Q: My target is an HPr family phosphocarrier protein from Eubacteriales: METATILLDNGDKVNRFVTAMSKYRCPIHLTTKRYKVDAKSLIGIFGMDLTKPLTVEIGTPNHQVEREQIDAVLQDLEEFAVSAAL

The starting binder is a nanobody, numbered sequentially along its chain: EVQLVESGGGLVQAGGSLRLSCAASGFTVSSHEMYWYRQAPGKEREWVAAINSDGVTVYADSVKGRFTISRDNSKNTVYLQMNSLKPEDTAVYYCNVILRSEDYDSPAYWGQGTQVTVSS

Co-folded model of the target and the binder:
């Protein structure tokens, strides 16, 4: 299971994020300290506190994801990075 | 076999209405979050509306107040009622579902799309 940190602080980002994650067959979740939701669920995501960084979890303990898929997901996540570092 | 078949598209004048249907087979629509997306020529596909198993709905800002997503569980069908149509609503409309599995991939399924053309 691989993770990344993102910020989805407006509805356009949420729309683009869900659309991008929906391309992948593997399980992908968004987590905070209190909540875990399906990264492909728009309704679930709008229920989270979007003013704060979110952790993306790629795969689950019971579902190993191929390296190529993980790398593709991580590449798509770059536009949602928390910092302006890149 | 999972299938999604959209229908109800067509040519309509601005200000008019259309009702799109998405007939589903191979799964139960009331047990999943169902989506409508659209793609205009030369643009990226964009989300329009969603309805979950609890009947909660959400809409993109560009269609809020004009479009209504609903479903008929006895027909295993999802609808998109489109009112006050504008030329910028011209697009191919797709329905979509993601079937989750705890132990396997969670594949996304798309219909073939139905064309909506709004003339001024």
């Amino acid at each position: 299971m691989e993770t990344a940190t993102i910020l989805l602080d407006n509805g356009d980002k949420v729309n683009r994020f869900v659309t991008a994650m929906s391309k992948y067959r593997c399980p992908i979740h968004l987590t905070t300290k209190r909540y875990k939701v399906d990264a492909k669920s728009l309704i679930g995501i709008f229920g989270m506190d979007l003013t704060k960084p979110l952790t993306v979890e790629i795969g689950t303990p019971n579902h190993q994801v191929e390296r190529e898929q993980i790398d593709a997901v991580l590449q798509d996540l770059e536009e949602f990075a928390v910092s302006a570092a890149l | 076999e999972v299938q999604l078949v959209e229908s109800g598209g067509g040519l309509v004048q601005a200000g008019g209405s259309l009702r799109l249907s998405c007939a589903a087979s191979g799964f139960t629509v009331s047990s999943h979050e169902m989506y409508w997306y659209r793609q205009a020529p030369g643009k990226e596909r964009e989300w329009v509306a969603a309805i979950n198993s609890d009947g909660v709905t959400v809409y993109a800002d560009s269609v809020k107040g004009r479009f209504t997503i609903s479903r008929d569980n006895s027909k295993n069908t999802v609808y998109l009622q489109m009112n006050s149509l504008k030329p910028e609503d011209t697009a191919v409309y797709y329905c979509n579902v993601i079937l989750r599995s705890e132990d396997y991939d969670s594949p996304a399924y798309w219909g073939q799309g139905t064309q909506v053309t709004v003339s001024s």

How does it sit on the target?

A: The predictions cannot place it reliably. All structures and binding outcomes here are computed, not measured.

Q: The first candidate changes R to K at position 100, in the binder's CDR3 loop, with no established contacts. Does it at least match the start?

A: No, predicted binding falls short. The positive charge remains, but the placement is still too uncertain to explain the decline.

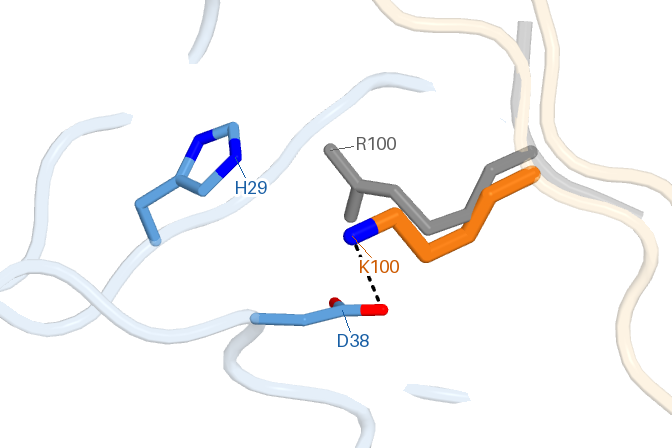
R to K at position 100, with the old side chain gray, the new one orange, and target H29 and D38 blue. Each close-up shows one of several predicted models, with close polar atoms joined by dashes; some don't hold up in repeat predictions, and the text doesn't count them.

Q: Is binding lost with N to H at position 52, in CDR2?

A: Yes, predicted binding declines. Neither version settles on the target, so no contact explains it.

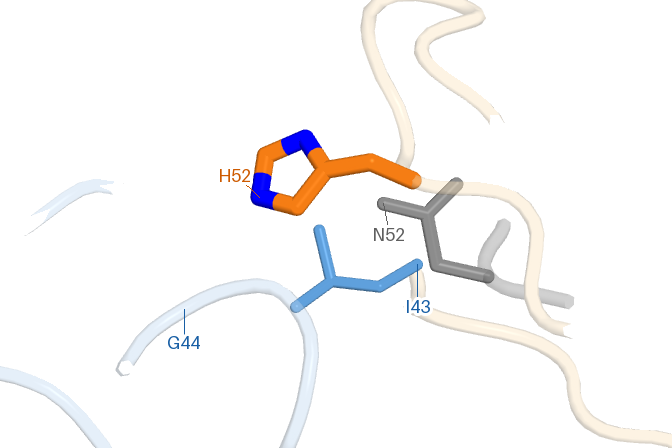
N to H at position 52, with target I43 and G44.

Q: True or false: binding weakens with E to I at position 33 in CDR1, plus I to D at 51 and V to T at 58 in CDR2.

A: True, it is predicted to weaken. The pose stays unresolved, and no mutation can be singled out.

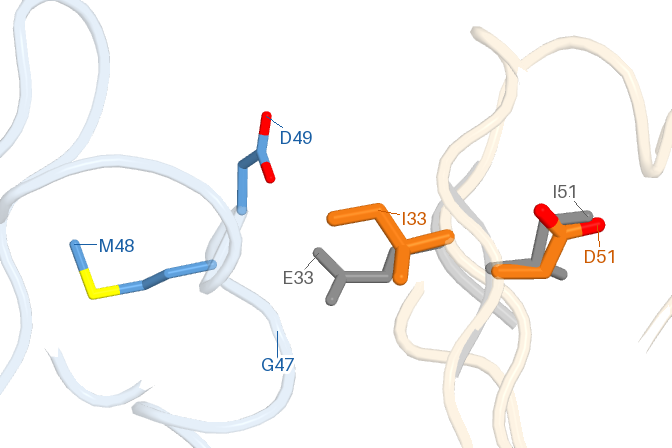
E to I at position 33 and I to D at 51, with target G47, M48 and D49, the old binder overlaid on the new pose.

Q: Do V to N at position 56, I to L at 98 and R to G at 100, spanning CDR2 and CDR3, improve binding?

A: No, they give a predicted regression, again without a dependable pose. The start remains the working design.

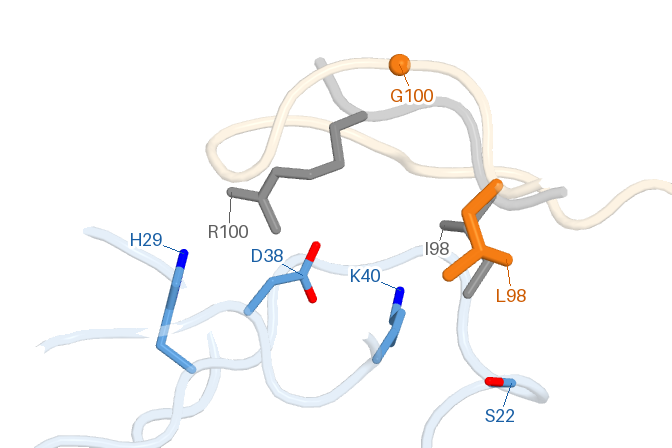
I to L at position 98 and R to G at 100, with target S22, H29, D38 and K40.

Q: Within CDR3, do R to K at position 100, D to Y at 103 and A to P at 108 strengthen or weaken binding?

A: They are predicted to strengthen it, and all carry forward. A pose emerges: K100 forms a salt bridge with target D38 and lies against target K40, Y103 makes a backbone hydrogen bond to target H63, and P108 grazes target S22. Proline may stiffen the loop, but the credit belongs to the combination, especially as K100 alone fares worse.

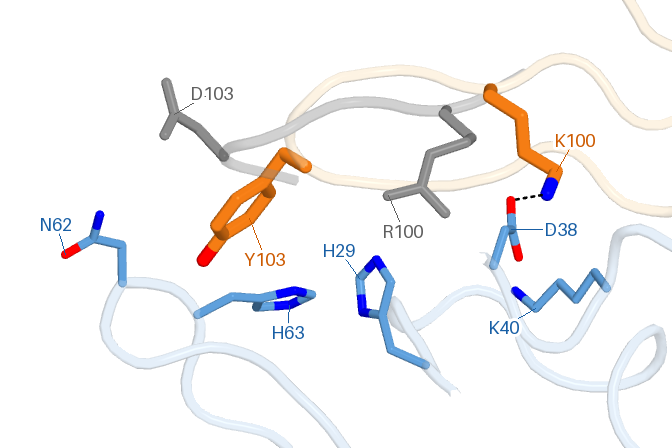
R to K at position 100 and D to Y at 103, with target H29, D38, K40, N62 and H63.

Q: In CDR2, A50 rests against target I43. Does A to V at position 50 leave affinity intact?

A: No, predicted affinity drops. Valine still meets I43, but binder E33 loses its hydrogen bonds to the backbone of target L42 and I43. The extra bulk may nudge the surfaces apart.

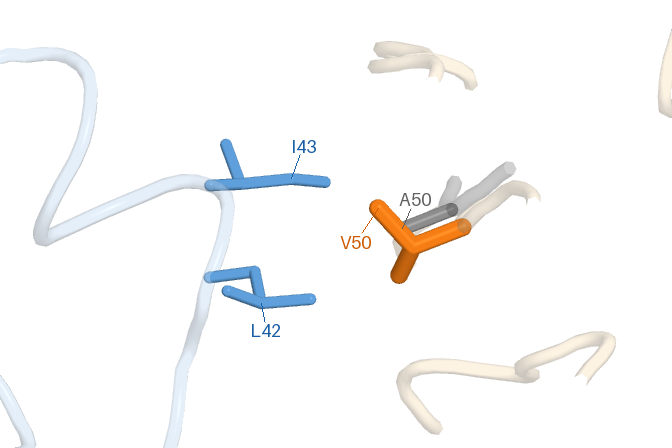
A to V at position 50, with target L42 and I43.

Q: Binder E33 also hydrogen-bonds to target S41, V56 touches target I43, and D105 bonds with target R25 and K40. Do E to Y at position 33, V to Y at 56 and D to E at 105 at least match the working design?

A: No, predicted binding falls far short, and the pose becomes uncertain. Bulkier residues may disrupt these close polar contacts.

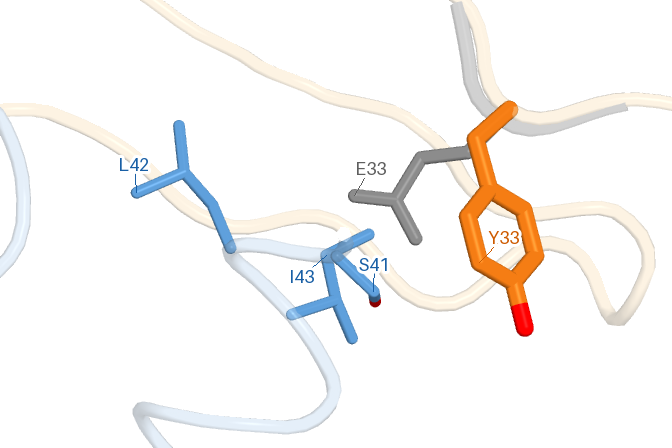
E to Y at position 33, overlaid on the earlier pose, with target S41, L42 and I43.

Q: Binder Y104 lies against target R25 and H63. Is binding lost with Y to S at position 104?

A: No, predicted binding is roughly preserved. Serine only brushes R25, suggesting the ring contributes little here. Without a gain, Y104 stays.

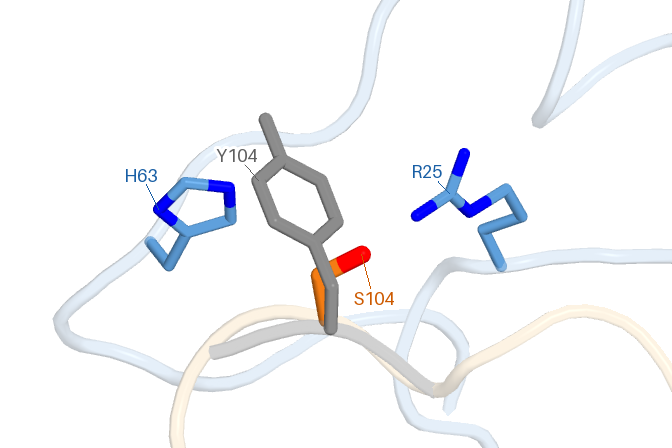
Y to S at position 104, with target R25 and H63.

Q: Binder Y103 has that backbone bond to target H63. True or false: Y to I at position 103 weakens binding.

A: False; predicted binding barely shifts. Isoleucine lightly touches target R25, P27 and H63, so tyrosine seems replaceable, though it stays.

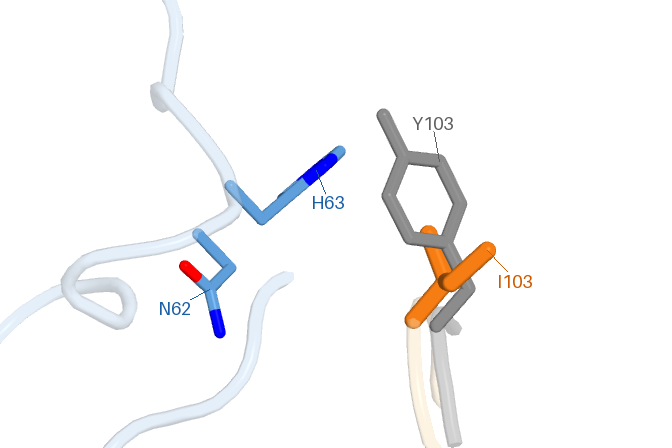
Y to I at position 103, with target N62 and H63.

Q: Binder N52 meets target I43, Y104 meets target R25 and H63, and P108 grazes target S22. Do N to T at position 52, Y to F at 104 and P to S at 108 improve binding?

A: No, the predicted regression is large, with no reliable placement. Since position 104 tolerates serine, branching at 52 or a looser loop at 108 seems likelier to matter, but neither is isolated.

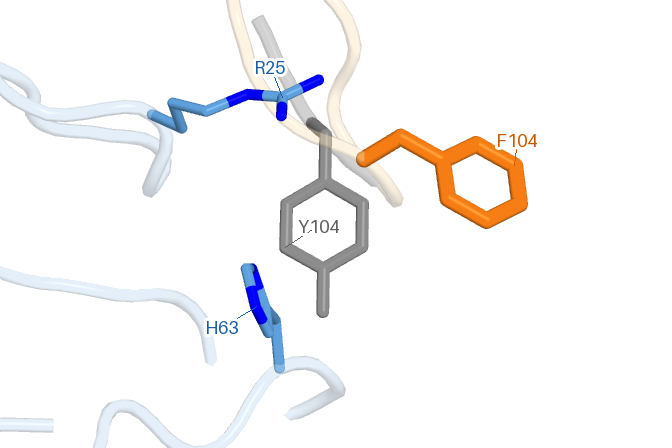
Y to F at position 104, overlaid on the earlier pose, with target R25 and H63.

Q: Binder K100 pairs with target D38 and touches target K40. Does K to Y at position 100 strengthen or weaken binding?

A: It is predicted to weaken it greatly, leaving the pose unresolved. A bulky neutral ring cannot supply the salt bridge, which probably anchors this arrangement.

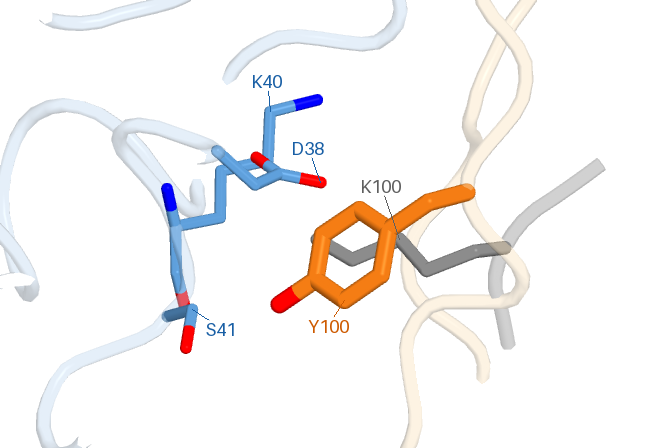
K to Y at position 100, with target D38, K40 and S41.

Q: Binder V58 contacts target I43. Does V to L at position 58 leave affinity intact?

A: Predicted affinity actually increases, and L58 joins the working design. Leucine reaches target L42, I43 and F46. Covering more of this hydrophobic patch apparently outweighs losing binder W47's contact with F46 and Y103's backbone bond to target H63.

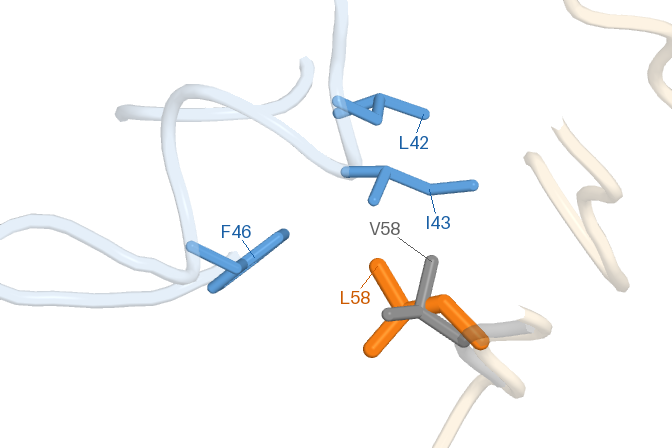
V to L at position 58, with target L42, I43 and F46.

Q: Take L to I at position 58, on that patch, with K to R at 100 and D to E at 105, the salt-bridge partners of target D38 and K40. Is this candidate at least as good?

A: No, it falls far short in the predictions and cannot be placed reliably. Charge and hydrophobicity are conserved, so length or shape probably matters at one or more of these sites.

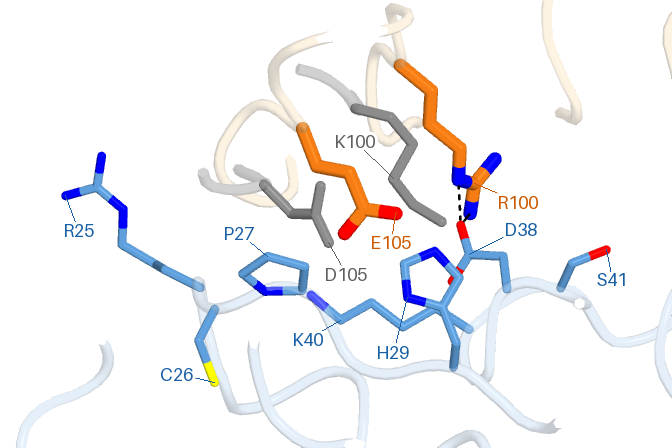
D to E at position 105 and K to R at 100, with target residues including R25, D38 and K40.

Q: In CDR1, Y35 presses on target L42 and hydrogen-bonds to the target backbone at K40 and L42. Is binding lost with Y to T at position 35?

A: No, predicted binding improves, and T35 is kept. Threonine only skims L42, while binder E33 loses its bond to target I43 and K100 its packing against target K40. However, framework R45 gains a backbone hydrogen bond to target N15, and W47 settles against target N15 and F46. The smaller residue may let the framework approach more closely.

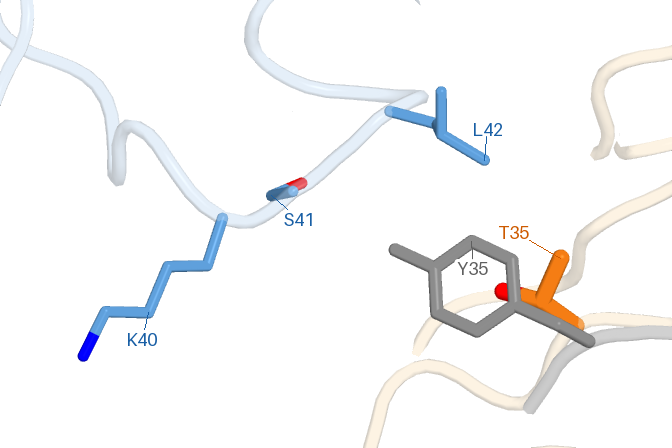
Y to T at position 35, with target K40, S41 and L42.

Q: Binder N52 touches target I43, Y103 touches target H63, and Y104 contacts target R25 and hydrogen-bonds to H63. True or false: N to D at position 52, Y to N at 103 and Y to F at 104 weaken binding.

A: True, predicted binding is weaker. D52 and N103 keep the same partners, while F104 retains only R25. A charge beside hydrophobic I43 could be costly.

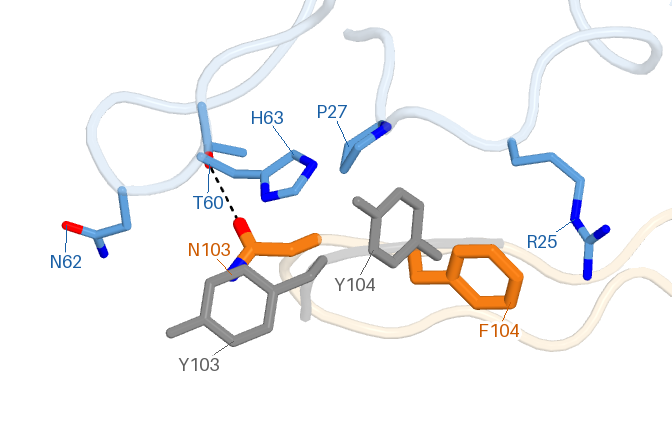
Y to N at position 103 and Y to F at 104, with target R25, P27, T60, N62 and H63.

Q: Does Y to F at position 104 alone, removing the hydroxyl near target H63, improve binding?

A: No, predicted binding is about the same, so Y104 stays. Phenylalanine keeps target R25 and releases H63. The previous decline therefore probably involves position 52 or 103.

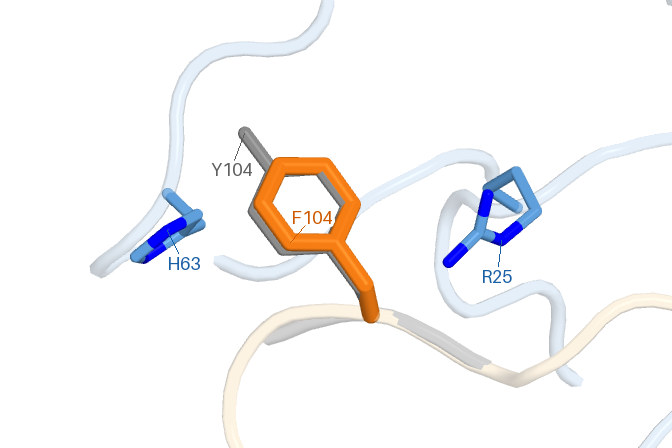
Y to F at position 104, with target R25 and H63.

Q: In CDR3, E102 hardly reaches target P27. Does E to M at position 102 strengthen or weaken binding?

A: Neither; predicted binding stays about level. Methionine makes the same glancing contact, suggesting a peripheral position. E102 remains.

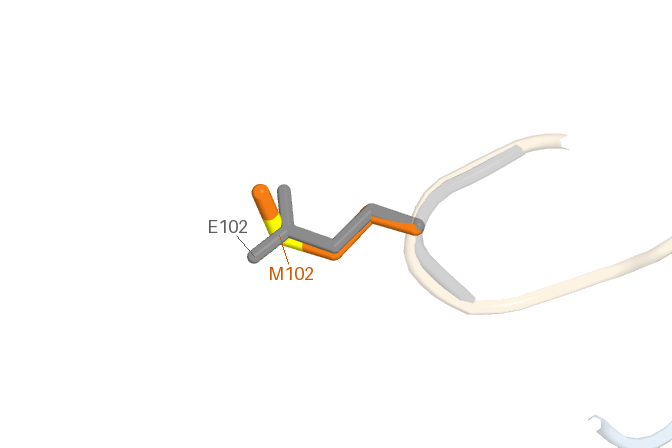
E to M at position 102, with no target residue close enough to draw.

Q: Binder V29 has no lasting target contact, T35 skims target L42, and N52 touches target I43. Do V to I at position 29, T to Y at 35 and N to D at 52 leave affinity intact?

A: No, predicted affinity drops sharply. I29 still has no steady partner, and D52 touches I43. Y35 bonds to L42's backbone again and K100 regains target K40, but binder E33 loses its L42 bond, and R45 and W47 leave target N15. This fits tyrosine holding the framework away, though the other mutations may contribute.

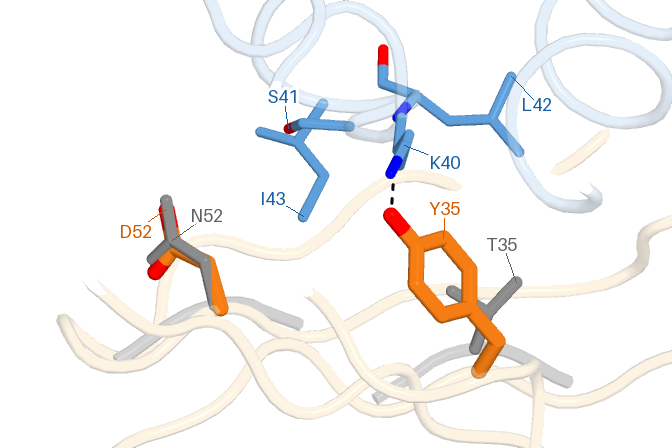
T to Y at position 35 and N to D at 52, with target K40, S41, L42 and I43.

Q: Binder E33 bonds to target S41 and L42, T35 grazes L42, and P107 rests on target R25. Do E to Q at position 33, T to F at 35 and P to D at 107 at least match the working design?

A: No, predicted binding is far poorer, with no trustworthy pose. Altered hydrogen bonding, renewed bulk at 35 or a more flexible CDR3 could each be responsible.

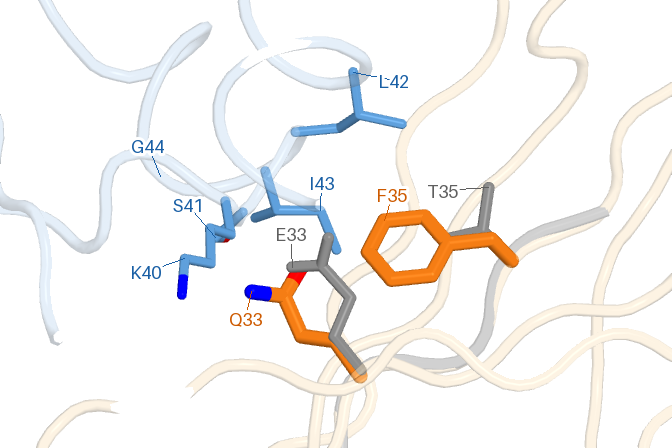
E to Q at position 33 and T to F at 35, overlaid on the earlier pose, with target K40 through G44.

Q: Which design comes out best?

A: The one carrying Y to T at position 35, V to L at 58, R to K at 100, D to Y at 103 and A to P at 108: EVQLVESGGGLVQAGGSLRLSCAASGFTVSSHEMTWYRQAPGKEREWVAAINSDGVTLYADSVKGRFTISRDNSKNTVYLQMNSLKPEDTAVYYCNVILKSEYYDSPPYWGQGTQVTVSS

It is predicted to bind far better than the start, with moderate confidence in its interface.

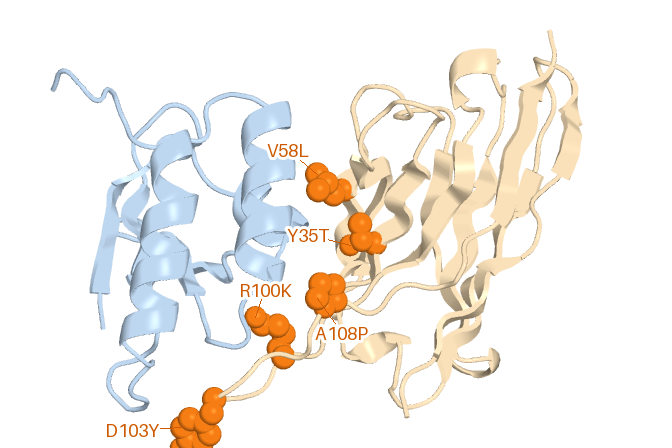
The final complex, target pale blue and binder pale orange, with side chains that differ from the start as orange spheres.

Q: What does this target want from a binder?

A: The predictions favor covering target L42, I43 and F46 with leucine at binder position 58 and framework W47, while A50, N52 and V56 surround I43. They prefer threonine to tyrosine at 35, apparently because it lets the framework reach target N15.

They also favor specific polar partners: binder E33 for target S41 and the L42 backbone, K100 for target D38, and D105 for target K40 and the R25 backbone. Binder I98 and P108 add packing against target S22, and P107 against R25. Positions 102 to 104 tolerate the single substitutions tried.

The clearest things to avoid are extra bulk at 35 or 50 and tyrosine in place of K100. Replacing E33, N52, D105 or either CDR3 proline also looks risky, although that evidence comes mostly from combined mutations.